# Pairing a minibinder with a strand and loop of aryl-sulfate sulfotransferase

A surface rich in serines, arginines and exposed backbone poses a chemical problem: its polar groups are already well served by water, and a binder must replace the hydrogen bonds it displaces. This site, on an aryl-sulfate sulfotransferase from Alphaproteobacteria, presented a strand edge and a loop running into a helix, with a little hydrophobic surface between them.

Target sequence: METAALAPVLDRRPIKRSVTIAGHATSISLEPMFWQGLQALAQEQGRSLASLVAAIDRIRGDNGLPSAIRQVLYARASERSEKRFSALSPIEPGSPPDH

Starting minibinder, 82 residues: SLRDFLKGYNYKIYPSLMYDPAEKKGAAEVNLAVKGQVFIETVYFKEDPKKISYKKASKYIEEAVDAAIKLAKKRIEEEENQ

Predicted structure:
Amino acid sequence: METAALAPVLDRRPIKRSVTIAGHATSISLEPMFWQGLQALAQEQGRSLASLVAAIDRIRGDNGLPSAIRQVLYARASERSEKRFSALSPIEPGSPPDH
Amino acid sequence: SLRDFLKGYNYKIYPSLMYDPAEKKGAAEVNLAVKGQVFIETVYFKEDPKKISYKKASKYIEEAVDAAIKLAKKRIEEEENQ
């Protein structure tokens, strides 16, 4: 059952979307979880999806664009996990955590 | 017309209107879902999207829709000609 417990983590096959960036259409294939994360990041930053993708494209260096996007989203998820862990650990404990 | 192209397909159009602080412009962004694909086009404008008239907002959204349909038509026709 350990392998079956991994199933909720694996999302559907990559979905191709075409995004116009700086006047040039480009096709990007990402799994739905990464499209959802990219949309959430764009909303968090208050910017268009196209603008966010363009920013990632400008800084990706030798990474392919899908790879760069996934790396940005992984880094964001890791940072959010660290913030949640820090919020659960009292700086000056006076009583045990509720959870 | 470009809109006539869509009559042959099931499709969905998702418009958004926002201020993009990274671009320092208003943005009308359209996601067109058709034939299992998504085509995303953005039209930028100088007006504040919170103060823009309904007519101007509709104009920018329609421009983004037309651009998305044009892109979809090009890509789908390229695939059918292979």
């Amino acid at each position: 059952m350990e392998t079956a417990a991994l199933a909720p983590v694996l999302d559907r096959r990559p979905i191709k979307r075409s995004v116009t960036i700086a006047g040039h259409a480009t096709s990007i294939s990402l799994e739905p979880m990464f499209w959802q994360g990219l949309q959430a990041l764009a909303q968090e930053q208050g910017r268009s999806l196209a603008s966010l993708v363009a920013a990632i494209d400008r800084i990706r260096g030798d990474n392919g664009l899908p790879s760069a996007i996934r790396q940005v989203l992984y880094a964001r998820a890791s940072e959010r996990s660290e913030k949640r862990f820090s919020a659960l650990s009292p700086i000056e404990p006076g009583s045990p955590p509720d959870h | 017309s470009l809109r006539d192209f869509l009559k042959g397909y099931n499709y969905k159009i998702y418009p958004s209107l926002m201020y993009d602080p990274a671009e320092k412009k208003g943005a009308a962004e359209v996601n067109l879902a058709v034939k299992g694909q998504v085509f995303i086009e953005t039209v930028y404008f100088k007006e504040d999207p919170k103060k823009i008239s309904y007519k101007k907002a509709s104009k920018y959204i329609e421009e983004a829709v037309d651009a998305a349909i044009k892109l979809a038509k090009k890509r789908i026709e390229e695939e059918e000609n292979q």

All structures and binding outcomes here were predicted by computer, and none was measured.

In the starting model, the binder's third strand paired with target S18 and T20. Its first two strands met the target stretch from G46 to S51, and its second helix reached target A25 and K16. Each design was made by editing the current lead, the best binder up to that point.

## The strand edge and the neighboring loop

The first design carried I40S, in the binder's third strand, where isoleucine had rested against target R17 and V19 and made backbone hydrogen bonds with S18 and T20. It was predicted to bind far worse, and no reliable complex emerged. Serine can make the same backbone bonds, so the loss probably reflected missing hydrophobic bulk or a weaker preference for strand geometry.

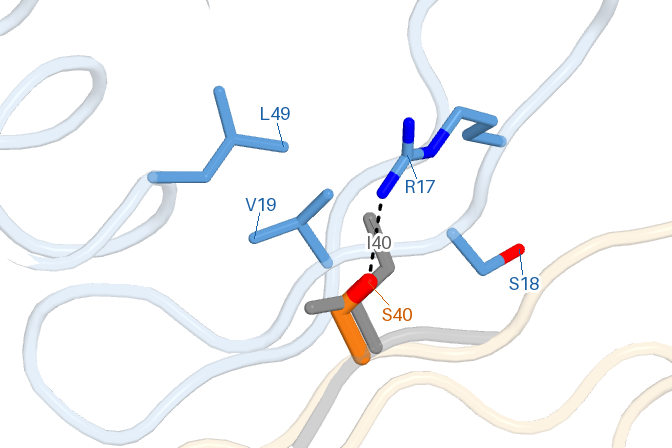
I40S beside target R17, S18, V19 and L49, with the old side chain gray, the new one orange and target residues blue. The close-ups each come from a single predicted structure, whose polar contacts are dashed; the discussion ignores those that don't recur across predictions.

D20N/A22G/Q37F came next. Binder D20 had lain against target R47 and hydrogen bonded to S48 and S51, while binder A22 only grazed target R47 and S51, and binder Q37 grazed target K16. Predicted affinity decreased sharply, leaving the binder's placement uncertain. Neutralizing a well-connected carboxylate was a plausible cause, but the edits were not tested separately.

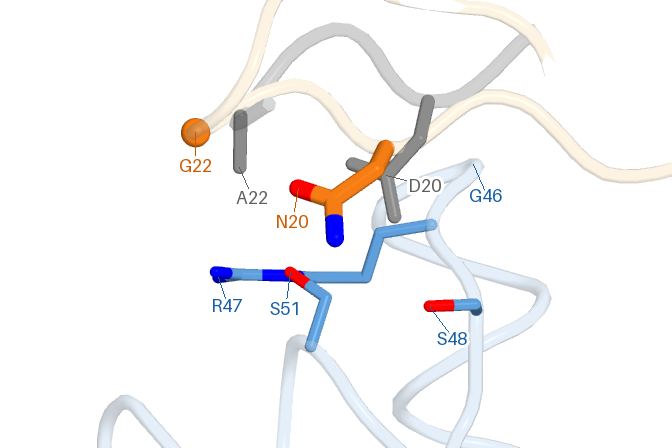
D20N and A22G, laid onto the earlier design's pose, near target G46, R47, S48 and S51.

Y19P/I40N/R75Y altered the isoleucine at the strand pairing and two peripheral residues: binder Y19 had brushed target G46, and binder R75 had brushed target S18 and A25 through S27. The calculation strongly disfavored the combination and gave no dependable docking. A polar side chain at position 40 and a proline within the first strand could each have done harm.

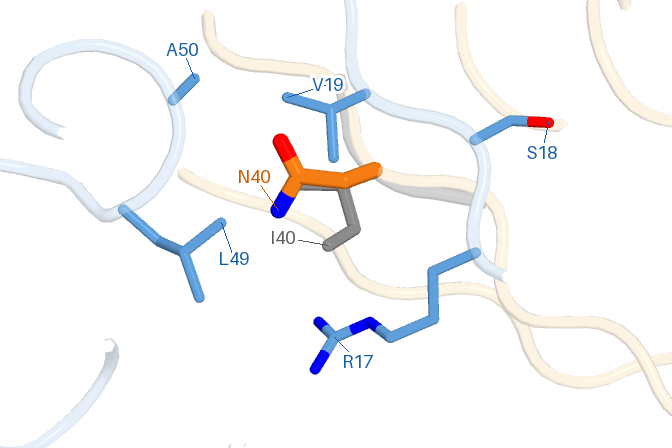
I40N with target R17, S18, V19, L49 and A50.

E41A shortened a third-strand glutamate that had both leaned on target T20 and hydrogen bonded to it. This design was predicted to bind much worse, with no trustworthy bound structure. Alanine presumably lacked the reach and the acceptor oxygen needed to engage the threonine.

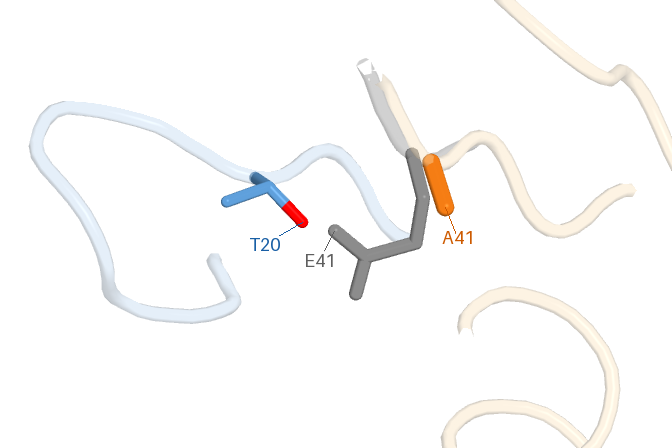
E41A opposite target T20.

## The start of the target helix and its surroundings

E29H changed a second-strand glutamate that had contacted target S48 and L49 and hydrogen bonded to the backbone of L49 and A50. A large decrease in predicted affinity followed, and the binder could not be placed with confidence. The first turn of a helix exposes backbone NH groups that suit a carboxylate, and neutral histidine probably capped them poorly.

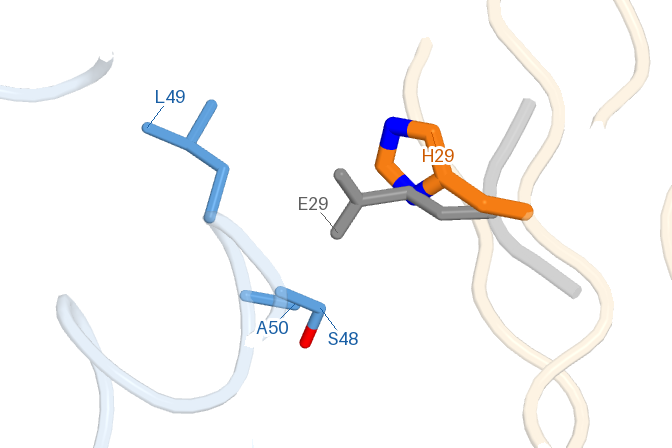
E29H beside target S48, L49 and A50.

E29D/V38I/R75Y shortened that acid, replaced the peripheral arginine and enlarged binder V38, which had touched target R17 and paired with the backbone of S18. It was heavily disfavored by the calculation, and no clear binding mode was found. Aspartate may have been too short to reach the helix, although the accompanying edits left that unproven.

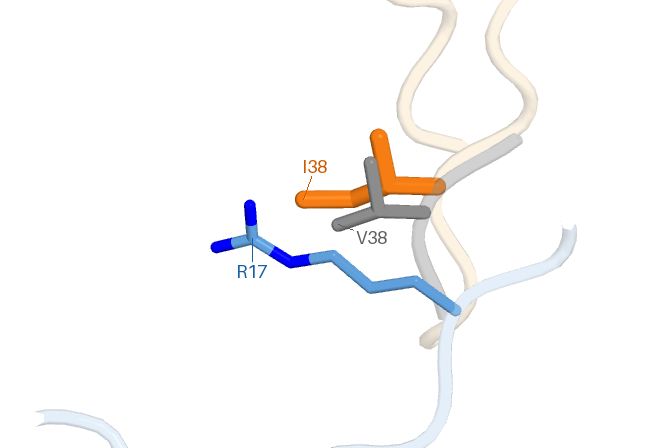
V38I next to target R17.

N31F put an aromatic ring on the second strand, where asparagine had made only glancing contact with target R17. The design was predicted to bind better and became the current lead. Binder F31 lay against target Q39 and L49, and binder I40 now reached L49 too, while binder E29 gave up its packing on target L49 and its bond to A50. The larger side chain seemed to cover surface that asparagine could not reach.

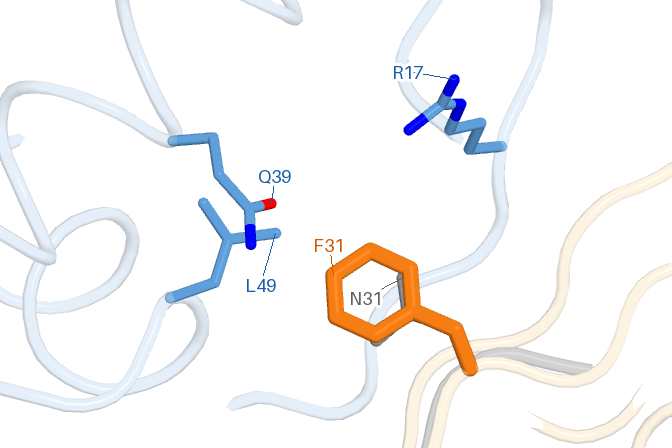
N31F among target R17, Q39 and L49.

## Across the binder's sheet

With F31 carried forward, Y14L replaced a first-strand tyrosine that had no persistent contact with the target. Predicted affinity was essentially unchanged, and the current lead kept its tyrosine. Leucine made no lasting contact either, consistent with a position outside the interface.

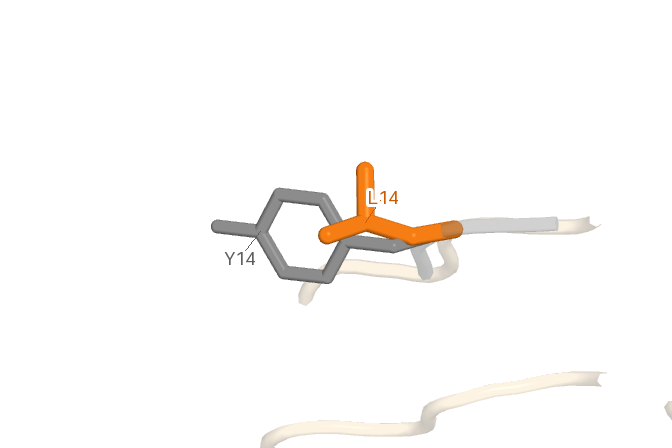
Y14L, with no target residue close enough to be drawn.

E29L/F39A/L71N changed separate parts of the interface. Binder E29 had touched target S48 and bonded to the L49 backbone, binder F39 had rested on target S18, and binder L71 on target A25. The design was predicted to bind far worse and yielded no credible complex. Leucine's side chain cannot accept a hydrogen bond, which fitted the earlier results at position 29, but lost packing at the other sites may also have mattered.

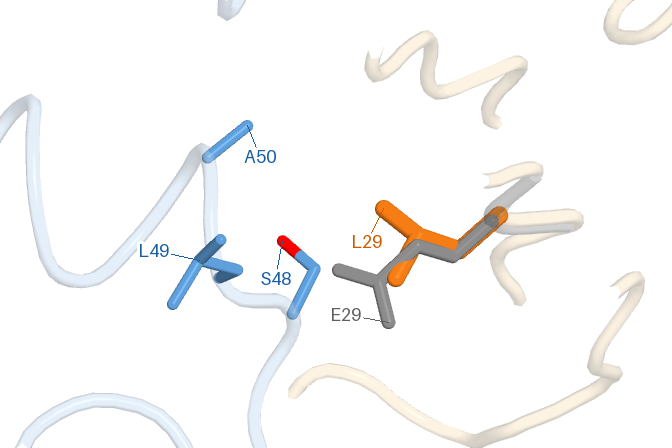
E29L, superimposed on the earlier design's pose, with target S48, L49 and A50.

E41A was then made in the F31 background, again removing the side chain that engaged target T20. Predicted affinity decreased steeply. This time a complex was modelled, with alanine making no steady contact. Binder E29 regained its contacts with target L49 and A50, while binder R75 came close to the like-charged target K16. The repeated result suggested that the T20 interaction was valuable in both backgrounds.

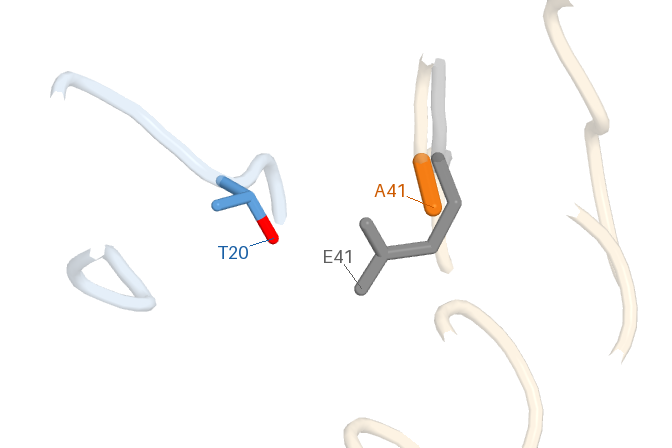
E41A facing target T20.

I40T exchanged one beta-branched residue for another, where isoleucine had been touching target V19 and L49. The calculation disfavored it. Threonine retained the backbone bonds and the V19 contact but missed L49, and binder E29 again picked up target L49 and A50. The penalty was milder than serine's had been in the starting design, perhaps because threonine preserved strand preference and part of the packing.

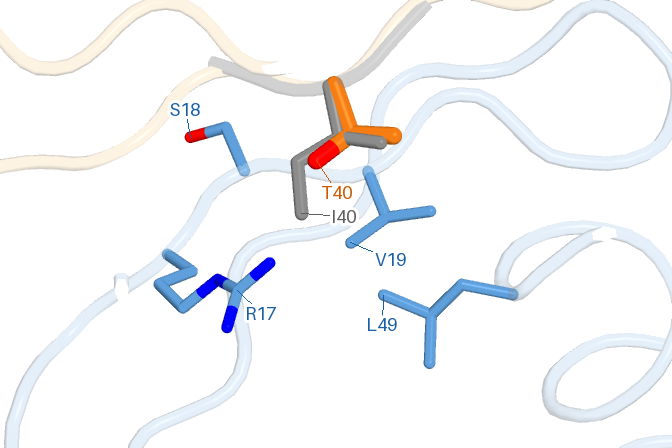
I40T alongside target R17, S18, V19 and L49.

M18H replaced a first-strand methionine that had lain along target R47 and S48. Binding was predicted to be much worse, with the arrangement of the chains unresolved. A flexible, nonpolar side chain may have followed the loop's contour better than a rigid, polar ring could.

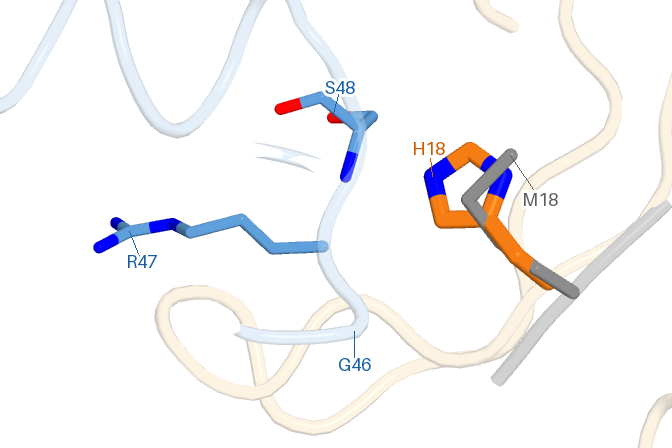
M18H, laid onto the earlier design's pose, beside target G46, R47 and S48.

F31Q substituted an amide for the ring that had contacted target Q39 and L49. The design was predicted to bind about equally well, so F31 stayed in the current lead. Glutamine hydrogen bonded to target Q39, and binder E29 lost its packing on target S48. Reaching Q39 apparently mattered more than being aromatic, since both residues managed it and the shorter asparagine had not.

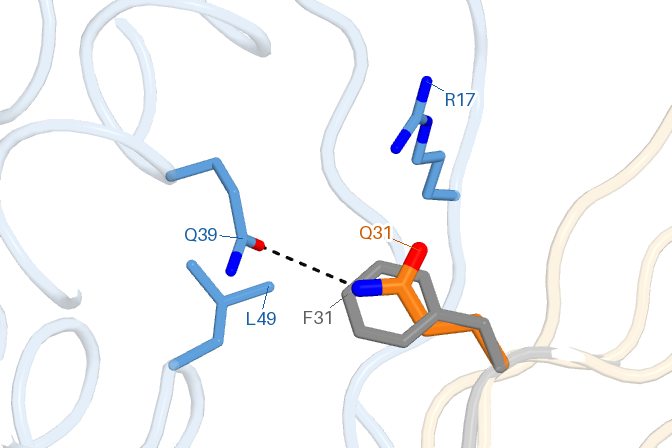
F31Q with target R17, Q39 and L49.

T42Q lengthened a third-strand residue that had only skimmed target S48 and A50. It was strongly disfavored by the calculation, which settled on no reliable complex. Those faint contacts did not explain the size of the effect, though glutamine may have been too long for the available space.

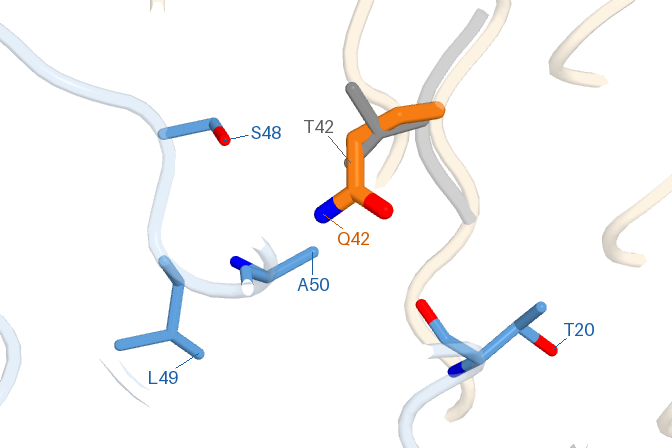
T42Q, overlaid on the earlier design's pose, near target T20, S48, L49 and A50.

E29S placed a small hydroxyl where glutamate had met target S48 and the backbone of L49. Predicted affinity decreased greatly, and the bound orientation was uncertain. Together with the histidine, aspartate and leucine designs, this suggested that the position needed both length and a carboxylate.

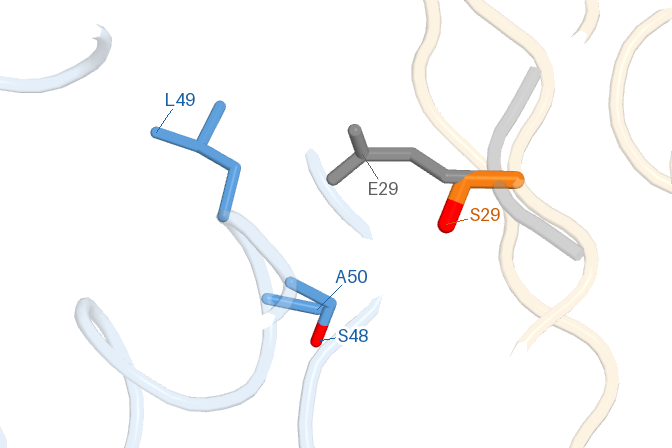
E29S, laid onto the earlier design's pose, by target S48, L49 and A50.

## The binder's loops, second helix and pairing strand

A22D added a negative charge to a binder loop, where alanine had rested on target R47 in the current lead. The design was predicted to bind far worse. Aspartate formed salt bridges with target R47 and R58, binder P21 gained contact with target R47, and binder E29 recovered target L49 and A50. However, binder D20 lost its packing on target R47 and its bond to the S48 backbone, and binder E23 came away from target S51. The new charge pairs probably rearranged the loop at the expense of more useful contacts.

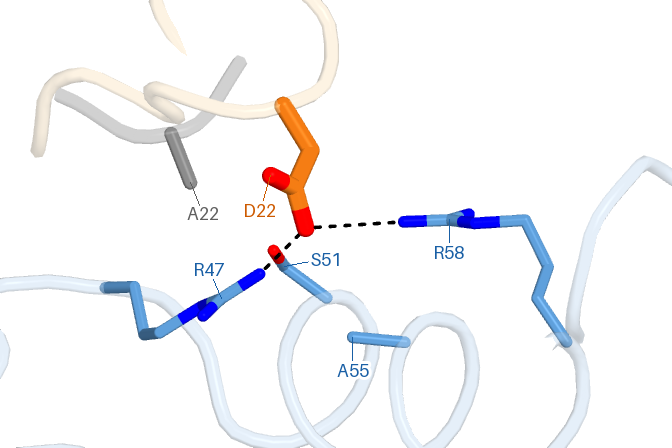
A22D among target R47, S51, A55 and R58.

P21N/K50D/L71V edited two loops and the second helix. Binder P21 had sat against target G46, binder K50 had made no lasting contact, and binder L71 had touched target A25. Predicted affinity increased, and all three edits passed into the current lead. Binder N21 stayed against target G46 and added hydrogen bonds to the backbone of Q45 and G46, including a backbone-to-backbone bond with G46. Binder D50 remained out of contact, and binder V71 still met target A25. Asparagine supplies NH donors that proline lacks, which offered a likely explanation, but no design isolated that edit.

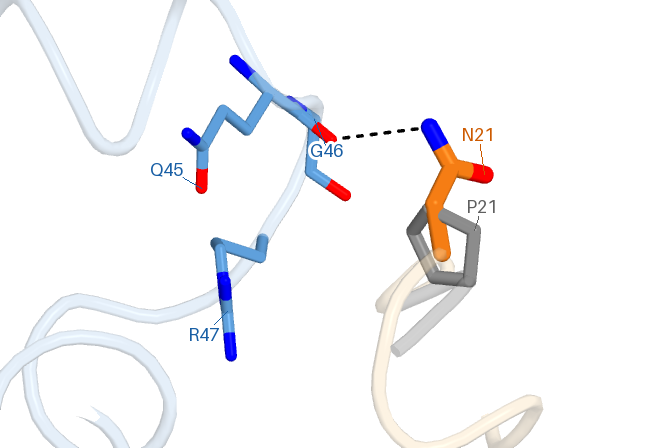
P21N beside target Q45, G46 and R47.

V38M/E41G/R75E followed. Binder V38 had contacted target R17 and paired with S18, binder E41 had engaged target T20, and binder R75 had been hydrogen bonded to target S27. The calculation disfavored this design by a wide margin. Methionine kept valine's contacts, and binder E75 formed a salt bridge with target K16 and hydrogen bonds to S18 and S27. Glycine made no steady contact, binder I40 lost target L49, and binder T42 gained target A50. Losing the T20 interaction and loosening the strand could have outweighed the new bonds, in line with E41A, although the individual effects were not separated.

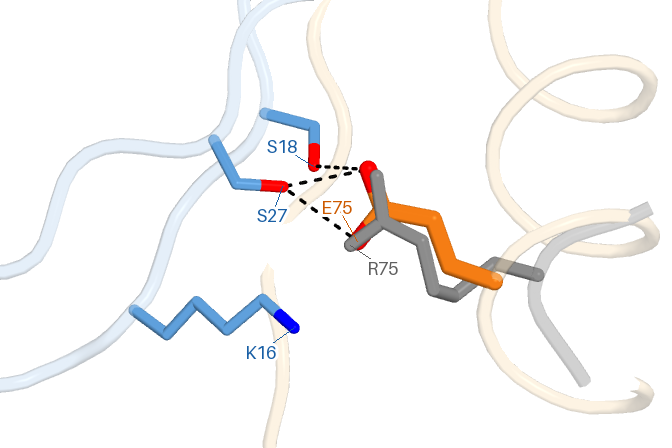
R75E near target K16, S18 and S27.

## The interface as a whole

The best design overall carried P21N/N31F/K50D/L71V. It was predicted to bind far better than the starting minibinder, and its interface was modelled with confidence.

Final sequence: SLRDFLKGYNYKIYPSLMYDNAEKKGAAEVFLAVKGQVFIETVYFKEDPDKISYKKASKYIEEAVDAAIKVAKKRIEEEENQ

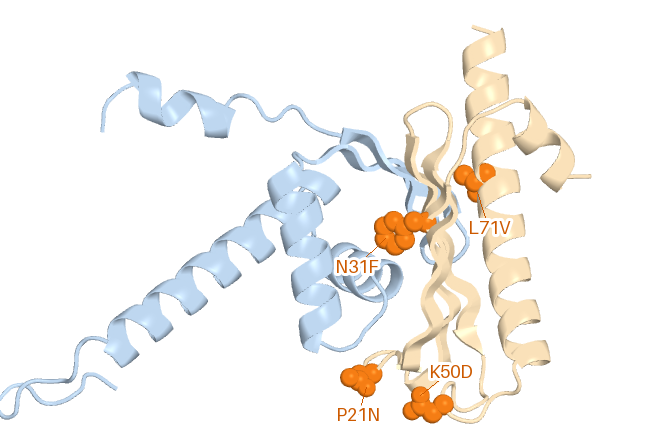
The whole final complex, with the target pale blue, the binder pale orange and the side chains that differ from the start shown as orange spheres.

Along the target's strand edge, the predictions favored backbone pairing with S18 and T20, supported by a bulky, branched hydrophobe at binder position 40 against target V19 and L49, and by glutamate at binder position 41 facing target T20. At the start of the target helix, they favored glutamate at binder position 29, and at binder position 31 a side chain long enough to reach target Q39, either phenylalanine or glutamine.

Against the target loop, they favored methionine at binder position 18 and alanine over aspartate at 22. Aspartate at 20 and asparagine at 21 also appeared to suit the loop's hydroxyl and backbone groups, though that evidence came from combined edits.

The calculations argued against small or polar residues at binder position 40, against trimming 41 or replacing the glutamate at 29, and against histidine at 18 or glutamine at 42. The target's basic residues invited salt bridges, but both designs that added them lost existing contacts and were predicted to bind far worse, so the predictions favored preserving the established hydrogen bonds and packing over adding charge pairs.